User: The target is an HxlR family transcriptional regulator from Actinoalloteichus, possibly just one domain, and the binder is a nanobody. Where do they meet?

Target: MVLHALRDGPRRPVELRATIGGVSTKVLLETLQRLNRDALLRREAHDRPPGVDYALTELGRSLLPALDALSGWADEHGAEIATAQEAADGRDRRS

Starting nanobody: EVQLVESGGGVVQPGGSLRLSCVASRITVSINVMAWYRQTPGNQRDWLATIYPDGYLSYADSVKGRFTVSRDNAKNTVYLQMNSLRPEDTALYYCRDRTYDYWGQGTLVTVSS

Model: The site spans the target's Asp8–Arg12 loop, helical Glu15, and the strands and loop from His46 to Asp53. Numbering is sequential along each chain, without an antibody scheme. All structures and binding outcomes here are predictions from modeled interfaces, not measurements.

User: In the binder, CDR2's Gly55 grazes target Pro49, while CDR3's Arg96 forms a salt bridge with target Asp8, near Arg11. What does G55L+R96D do?

Model: This mutant scores far below the parent sequence, meaning the best design so far, and has no reliable pose. Aspartate may repel Asp8, though the added leucine could also interfere.

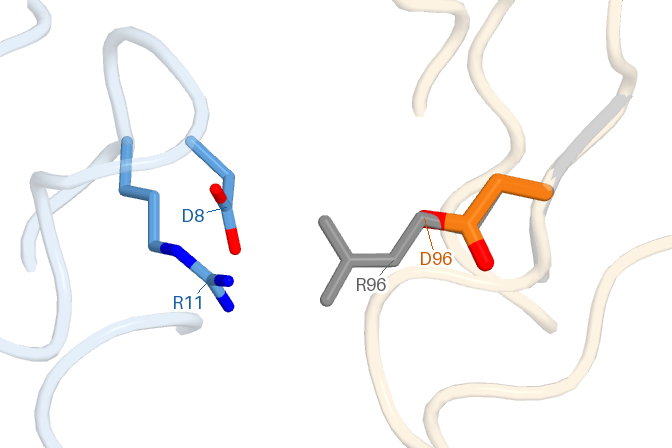
R96D beside target Asp8 and Arg11, with the old side chain gray, the new orange and target residues blue. Dashes in these pictures mark polar contacts in a single prediction; only those that persist from model to model count as bonds in the text.

User: Binder Arg98 pairs with target Glu15, lies against Arg11 and hydrogen-bonds to Pro10's backbone. What about R98S?

Model: It comes out far behind in the prediction, with no dependable placement. Short, neutral serine probably cannot replace those contacts.

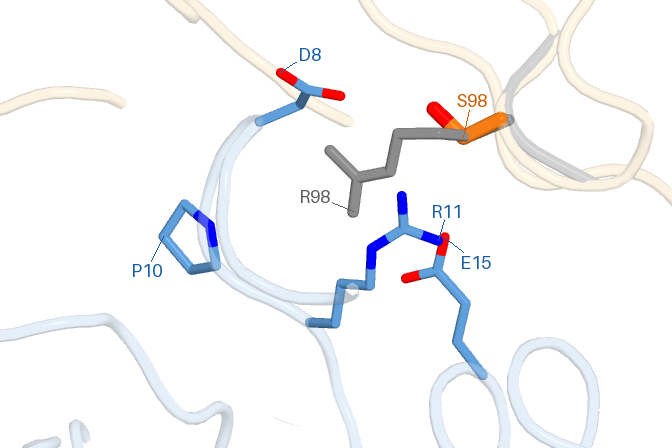
R98S with target Asp8, Pro10, Arg11 and Glu15.

User: And Y52E+D54T in CDR2? Tyr52 rests on target Arg12 and Glu15, hydrogen-bonding to Glu15 and Arg12's backbone. Binder Asp54 salt-bridges Arg12.

Model: The pair scores far below the parent sequence, and its contacts are uncertain. Losing the ring, losing the salt bridge and putting an acid near Glu15 could each contribute.

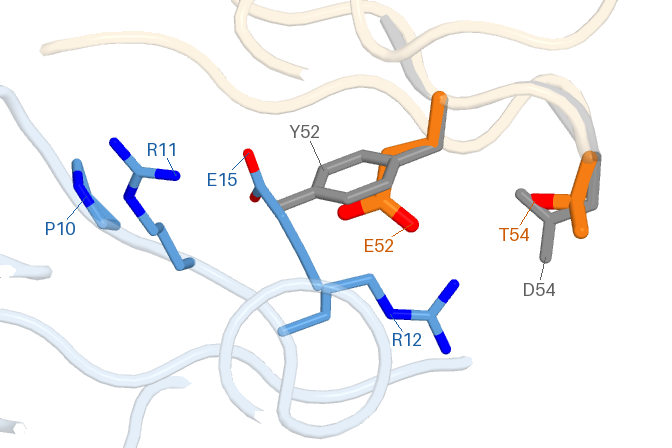
Y52E+D54T with target Arg12 and Glu15.

User: Also in CDR2, Tyr56 touches target Arg12, His46, Gly51 and Asp53, hydrogen-bonding to His46 and Asp53. Binder Leu57 just brushes His46. How does Y56F+L57Y fare?

Model: It scores above the start and becomes the parent sequence. Phe56 loses both hydrogen bonds but keeps the packing and adds target Pro49. Tyr57 lies against target Arg48 and Pro49 and hydrogen-bonds to Arg48's backbone. Broader contact with this loop may help, but neither mutation can be credited alone.

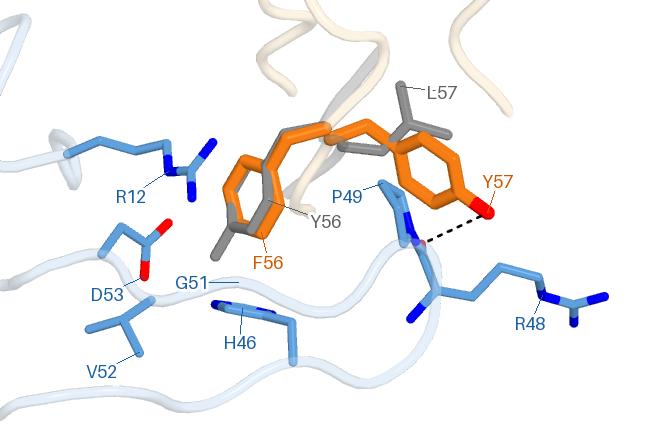
Y56F+L57Y with target Arg12, His46, Arg48, Pro49 and Asp53.

User: What of Y52D+S58N? Tyr52 spans target Arg12 and Glu15, and binder Ser58 hydrogen-bonds to target Asp53.

Model: The prediction puts it far behind, without a trustworthy pose. Aspartate may be too short and repel Glu15, while asparagine may fit poorly beside Asp53.

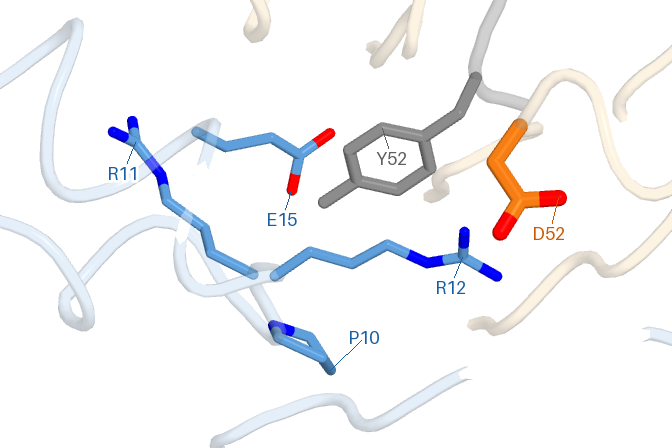
Y52D with target Pro10, Arg11, Arg12 and Glu15.

User: S58T+R96S changes the binder's partners for target Asp53 and Asp8, respectively. What happens?

Model: It scores far below the parent sequence and cannot be placed with confidence. Since threonine keeps a hydroxyl, the missing Asp8 salt bridge is a plausible cause, though the extra methyl could matter too.

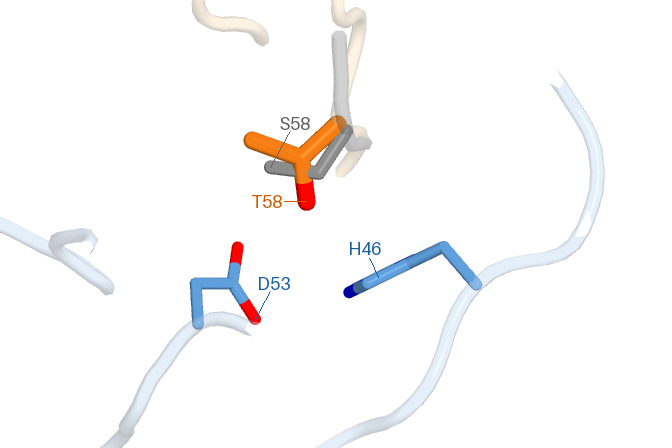
S58T with target His46 and Asp53.

User: How about Y52R+S58N, replacing the ring on target Arg12 and Glu15 and the serine bonded to target Asp53?

Model: This mutant comes out far behind in the prediction, its pose unresolved. Arginine could attract Glu15 but may be repelled by Arg12. The asparagine's share is unknown.

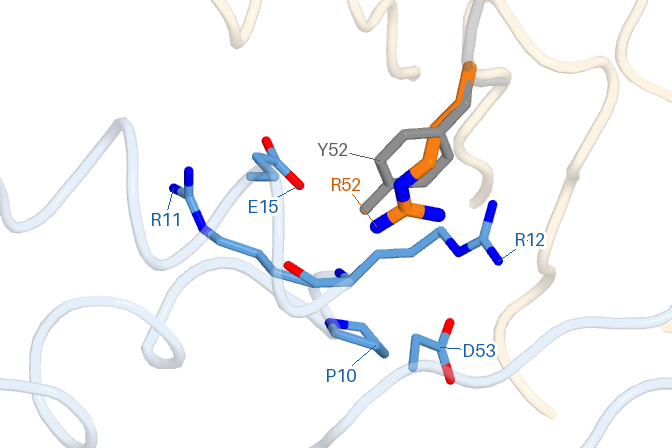
Y52R with target Arg12, Glu15 and Asp53.

User: Tyr52 both packs and hydrogen-bonds at target Arg12 and Glu15. What does Y52L do alone?

Model: Leucine scores far below tyrosine, and no convincing complex emerges. Hydrophobic bulk alone seems insufficient beside these charged residues.

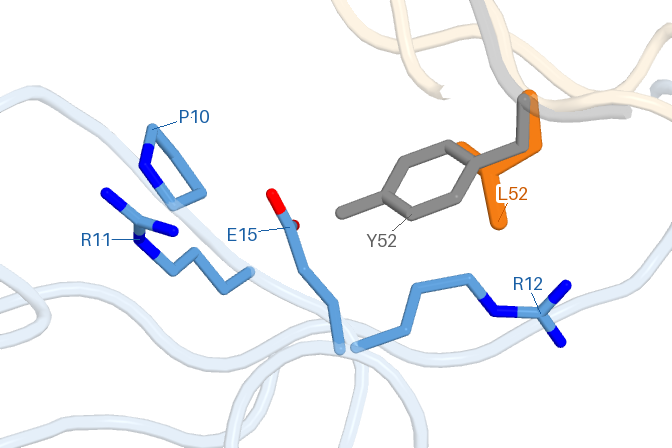
Y52L with target Pro10, Arg11, Arg12 and Glu15.

User: Y52N+Y57M replaces two binder tyrosines, one on target Arg12 and Glu15, the other on Arg48 and Pro49. How does it compare?

Model: It falls far behind in the prediction, with no clear binding geometry. Asparagine can hydrogen-bond but probably lacks tyrosine's reach. Methionine's effect cannot be separated out.

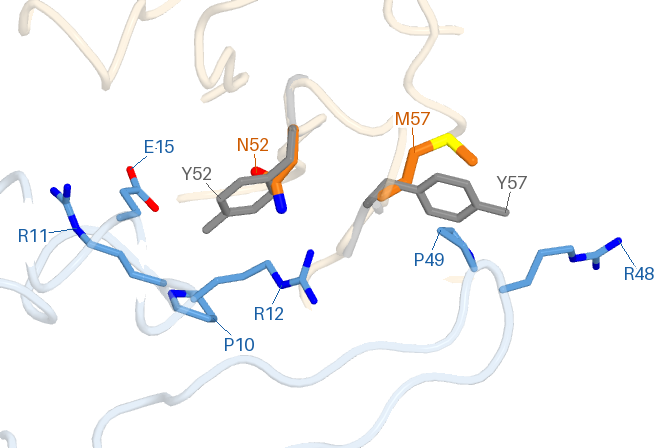
Y52N+Y57M with target Arg12, Glu15, Arg48 and Pro49.

User: And S58L+R98G? Ser58 bonds to target Asp53, while Arg98 contacts target Pro10, Arg11 and Glu15.

Model: Together they score far below the parent sequence, leaving the pose in doubt. Both polar side chains are gone. Given R98S, losing the arginine may be explanation enough.

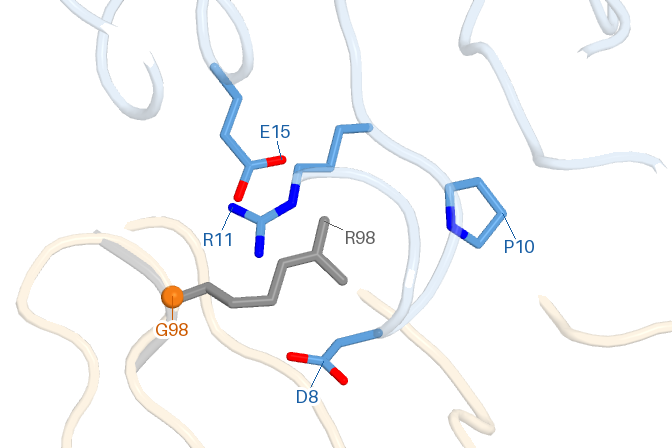
R98G with target Asp8, Pro10, Arg11 and Glu15.

User: Binder Tyr52 and Phe56 both touch target Arg12, with the first also on Glu15 and the second on the His46–Asp53 stretch. What about Y52H+F56Q?

Model: The mutant comes out far behind in the prediction and lacks a credible placement. A smaller ring and a flexible amide may cover Arg12 less well.

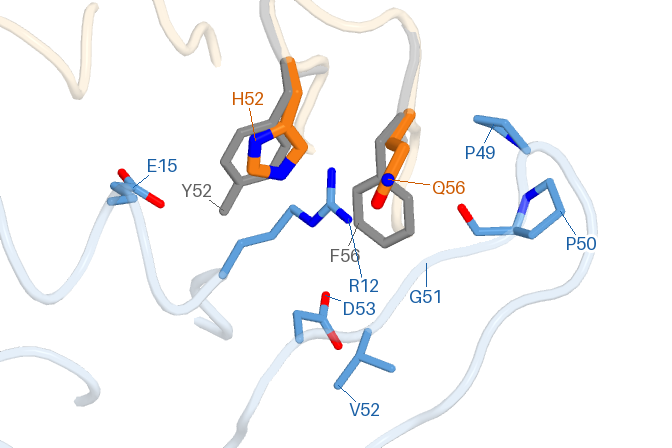
Y52H+F56Q with target Arg12, Glu15, Pro49 and Asp53.

User: Val33 in CDR1 leans on target Glu15, which Tyr52 contacts along with Arg12. How does V33N+Y52L do?

Model: It scores far below the parent sequence, with contacts too uncertain to describe. Y52L does that alone, so this says little about position 33.

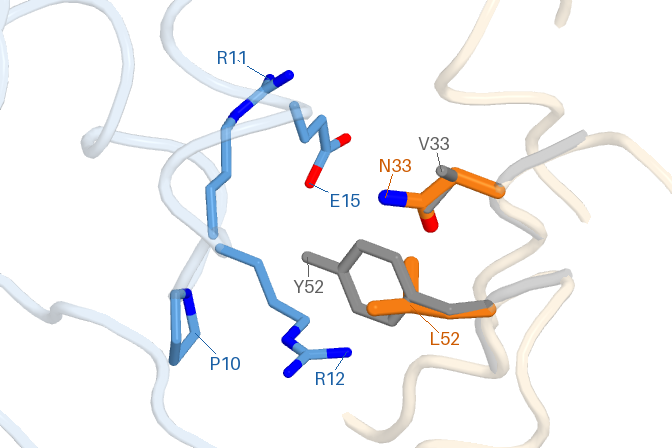
V33N+Y52L with target Arg12 and Glu15.

User: Binder Tyr57 rests on target Arg48 and Pro49 and bonds to Arg48's backbone. What does Y57H give?

Model: It comes out ahead in the prediction and joins Y56F in the parent sequence. His57 keeps only the Pro49 contact, and neighboring Phe56 now touches target Pro50 in place of Pro49. A compact ring may suit this loop, but the contacts do not explain the gain.

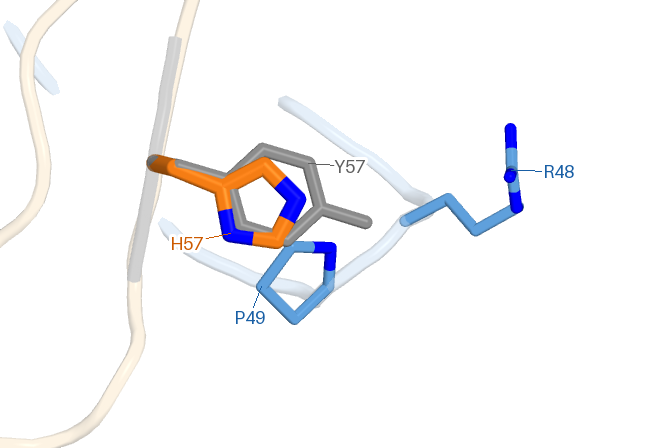
Y57H with target Arg48 and Pro49.

User: What about Y52E+D54G, at the tyrosine on target Arg12 and Glu15 and the aspartate paired with Arg12?

Model: This scores far below the new parent sequence, with no settled pose. As with Y52E+D54T, removing two partners of Arg12 is probably costly, and glycine may also loosen CDR2.

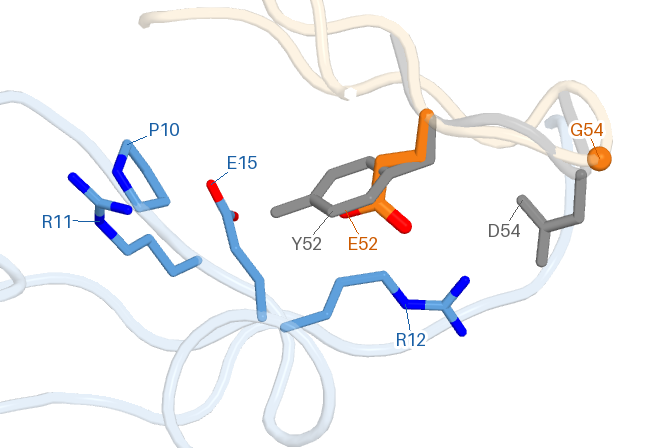
Y52E+D54G with target Arg12 and Glu15.

User: Binder Phe56 sits among target Arg12, His46, Pro50, Gly51 and Asp53. How does F56S fare?

Model: Serine lands far behind in the prediction, and the complex is poorly defined. It is probably too small for a space that tyrosine or phenylalanine can fill.

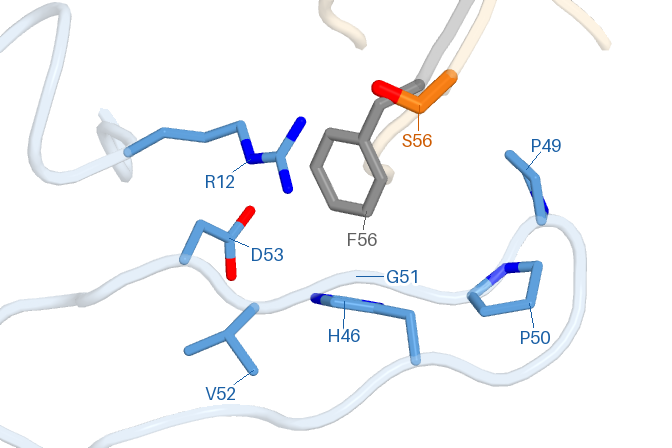
F56S with target Arg12, His46, Pro50, Gly51 and Asp53.

User: And D54N alone, at the salt bridge to target Arg12?

Model: It scores far below the parent sequence and yields no reliable contacts. Asparagine has nearly the same shape as aspartate, which suggests that the negative charge matters.

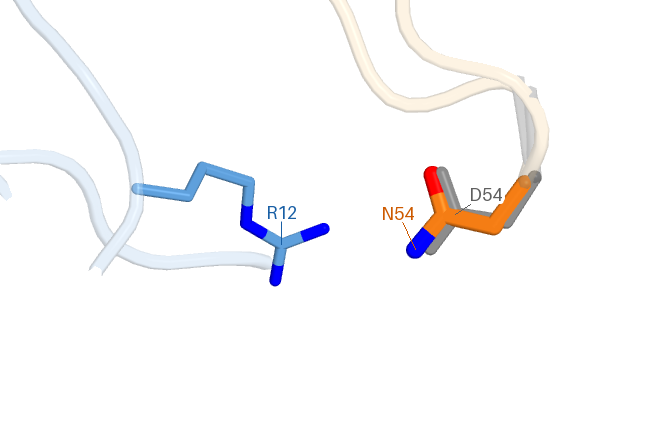
D54N with target Arg12.

User: Binder Tyr52 lies on target Arg12 and Glu15 and hydrogen-bonds to both. What happens with Y52F?

Model: Phenylalanine comes out far behind in the prediction, with no secure placement. Only the hydroxyl is removed, so its hydrogen bonds appear central.

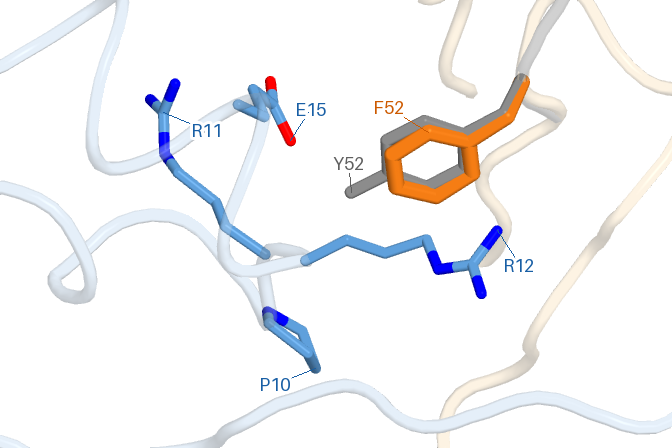
Y52F with target Pro10, Arg11, Arg12 and Glu15.

User: How does Y52R do by itself, at that same contact with target Arg12 and Glu15?

Model: Even without S58N, it scores far below the parent sequence, and its pose is uncertain. Flexible, positive arginine probably cannot reproduce a hydroxyl held in place by a rigid ring.

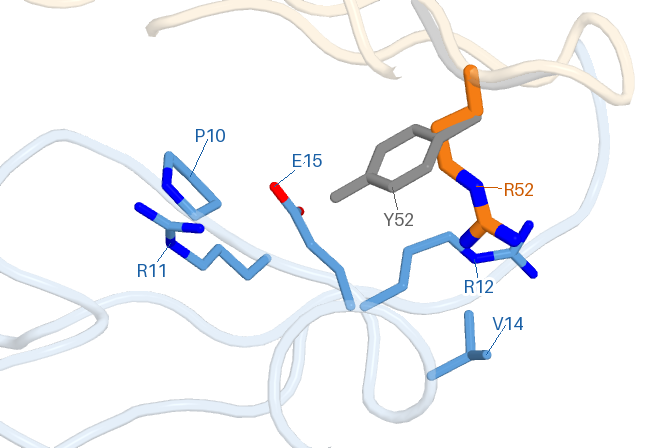
Y52R with target Arg12, Val14 and Glu15.

User: Which design is best overall?

Model: The one carrying Y56F+L57H relative to the start. It scores above the starting nanobody, and its interface is predicted with moderate confidence.

Final sequence: EVQLVESGGGVVQPGGSLRLSCVASRITVSINVMAWYRQTPGNQRDWLATIYPDGFHSYADSVKGRFTVSRDNAKNTVYLQMNSLRPEDTALYYCRDRTYDYWGQGTLVTVSS

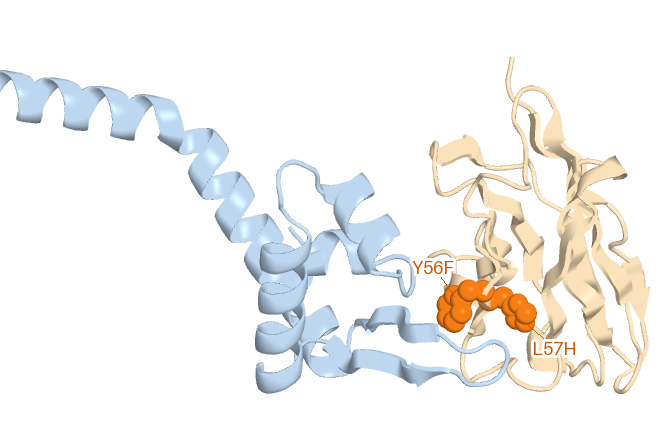
The final complex, with the target pale blue, the binder pale orange and the Y56F+L57H side chains as orange spheres.

User: What does this target want from a binder?

Model: The predictions favor Tyr52, with its hydroxyl, against target Arg12 and Glu15, a negative Asp54 facing target Arg12, and a long, positive Arg98 reaching target Glu15 and Pro10's backbone. They also favor an aromatic ring at binder position 56, with Phe56 and His57 the best pairing tried along the target's proline-containing loop.

Binder Arg96, Ser58 and Val33 contact target Asp8, Asp53 and Glu15, respectively, but none is mutated alone, so their importance is less certain. The binder's framework residues Tyr37 and Trp47 cover target Asp8 through Pro10 and remain untested.

The changes to avoid, by these predictions, are replacing Tyr52, neutralizing Asp54, and shrinking Phe56 or Arg98 to a small polar side chain.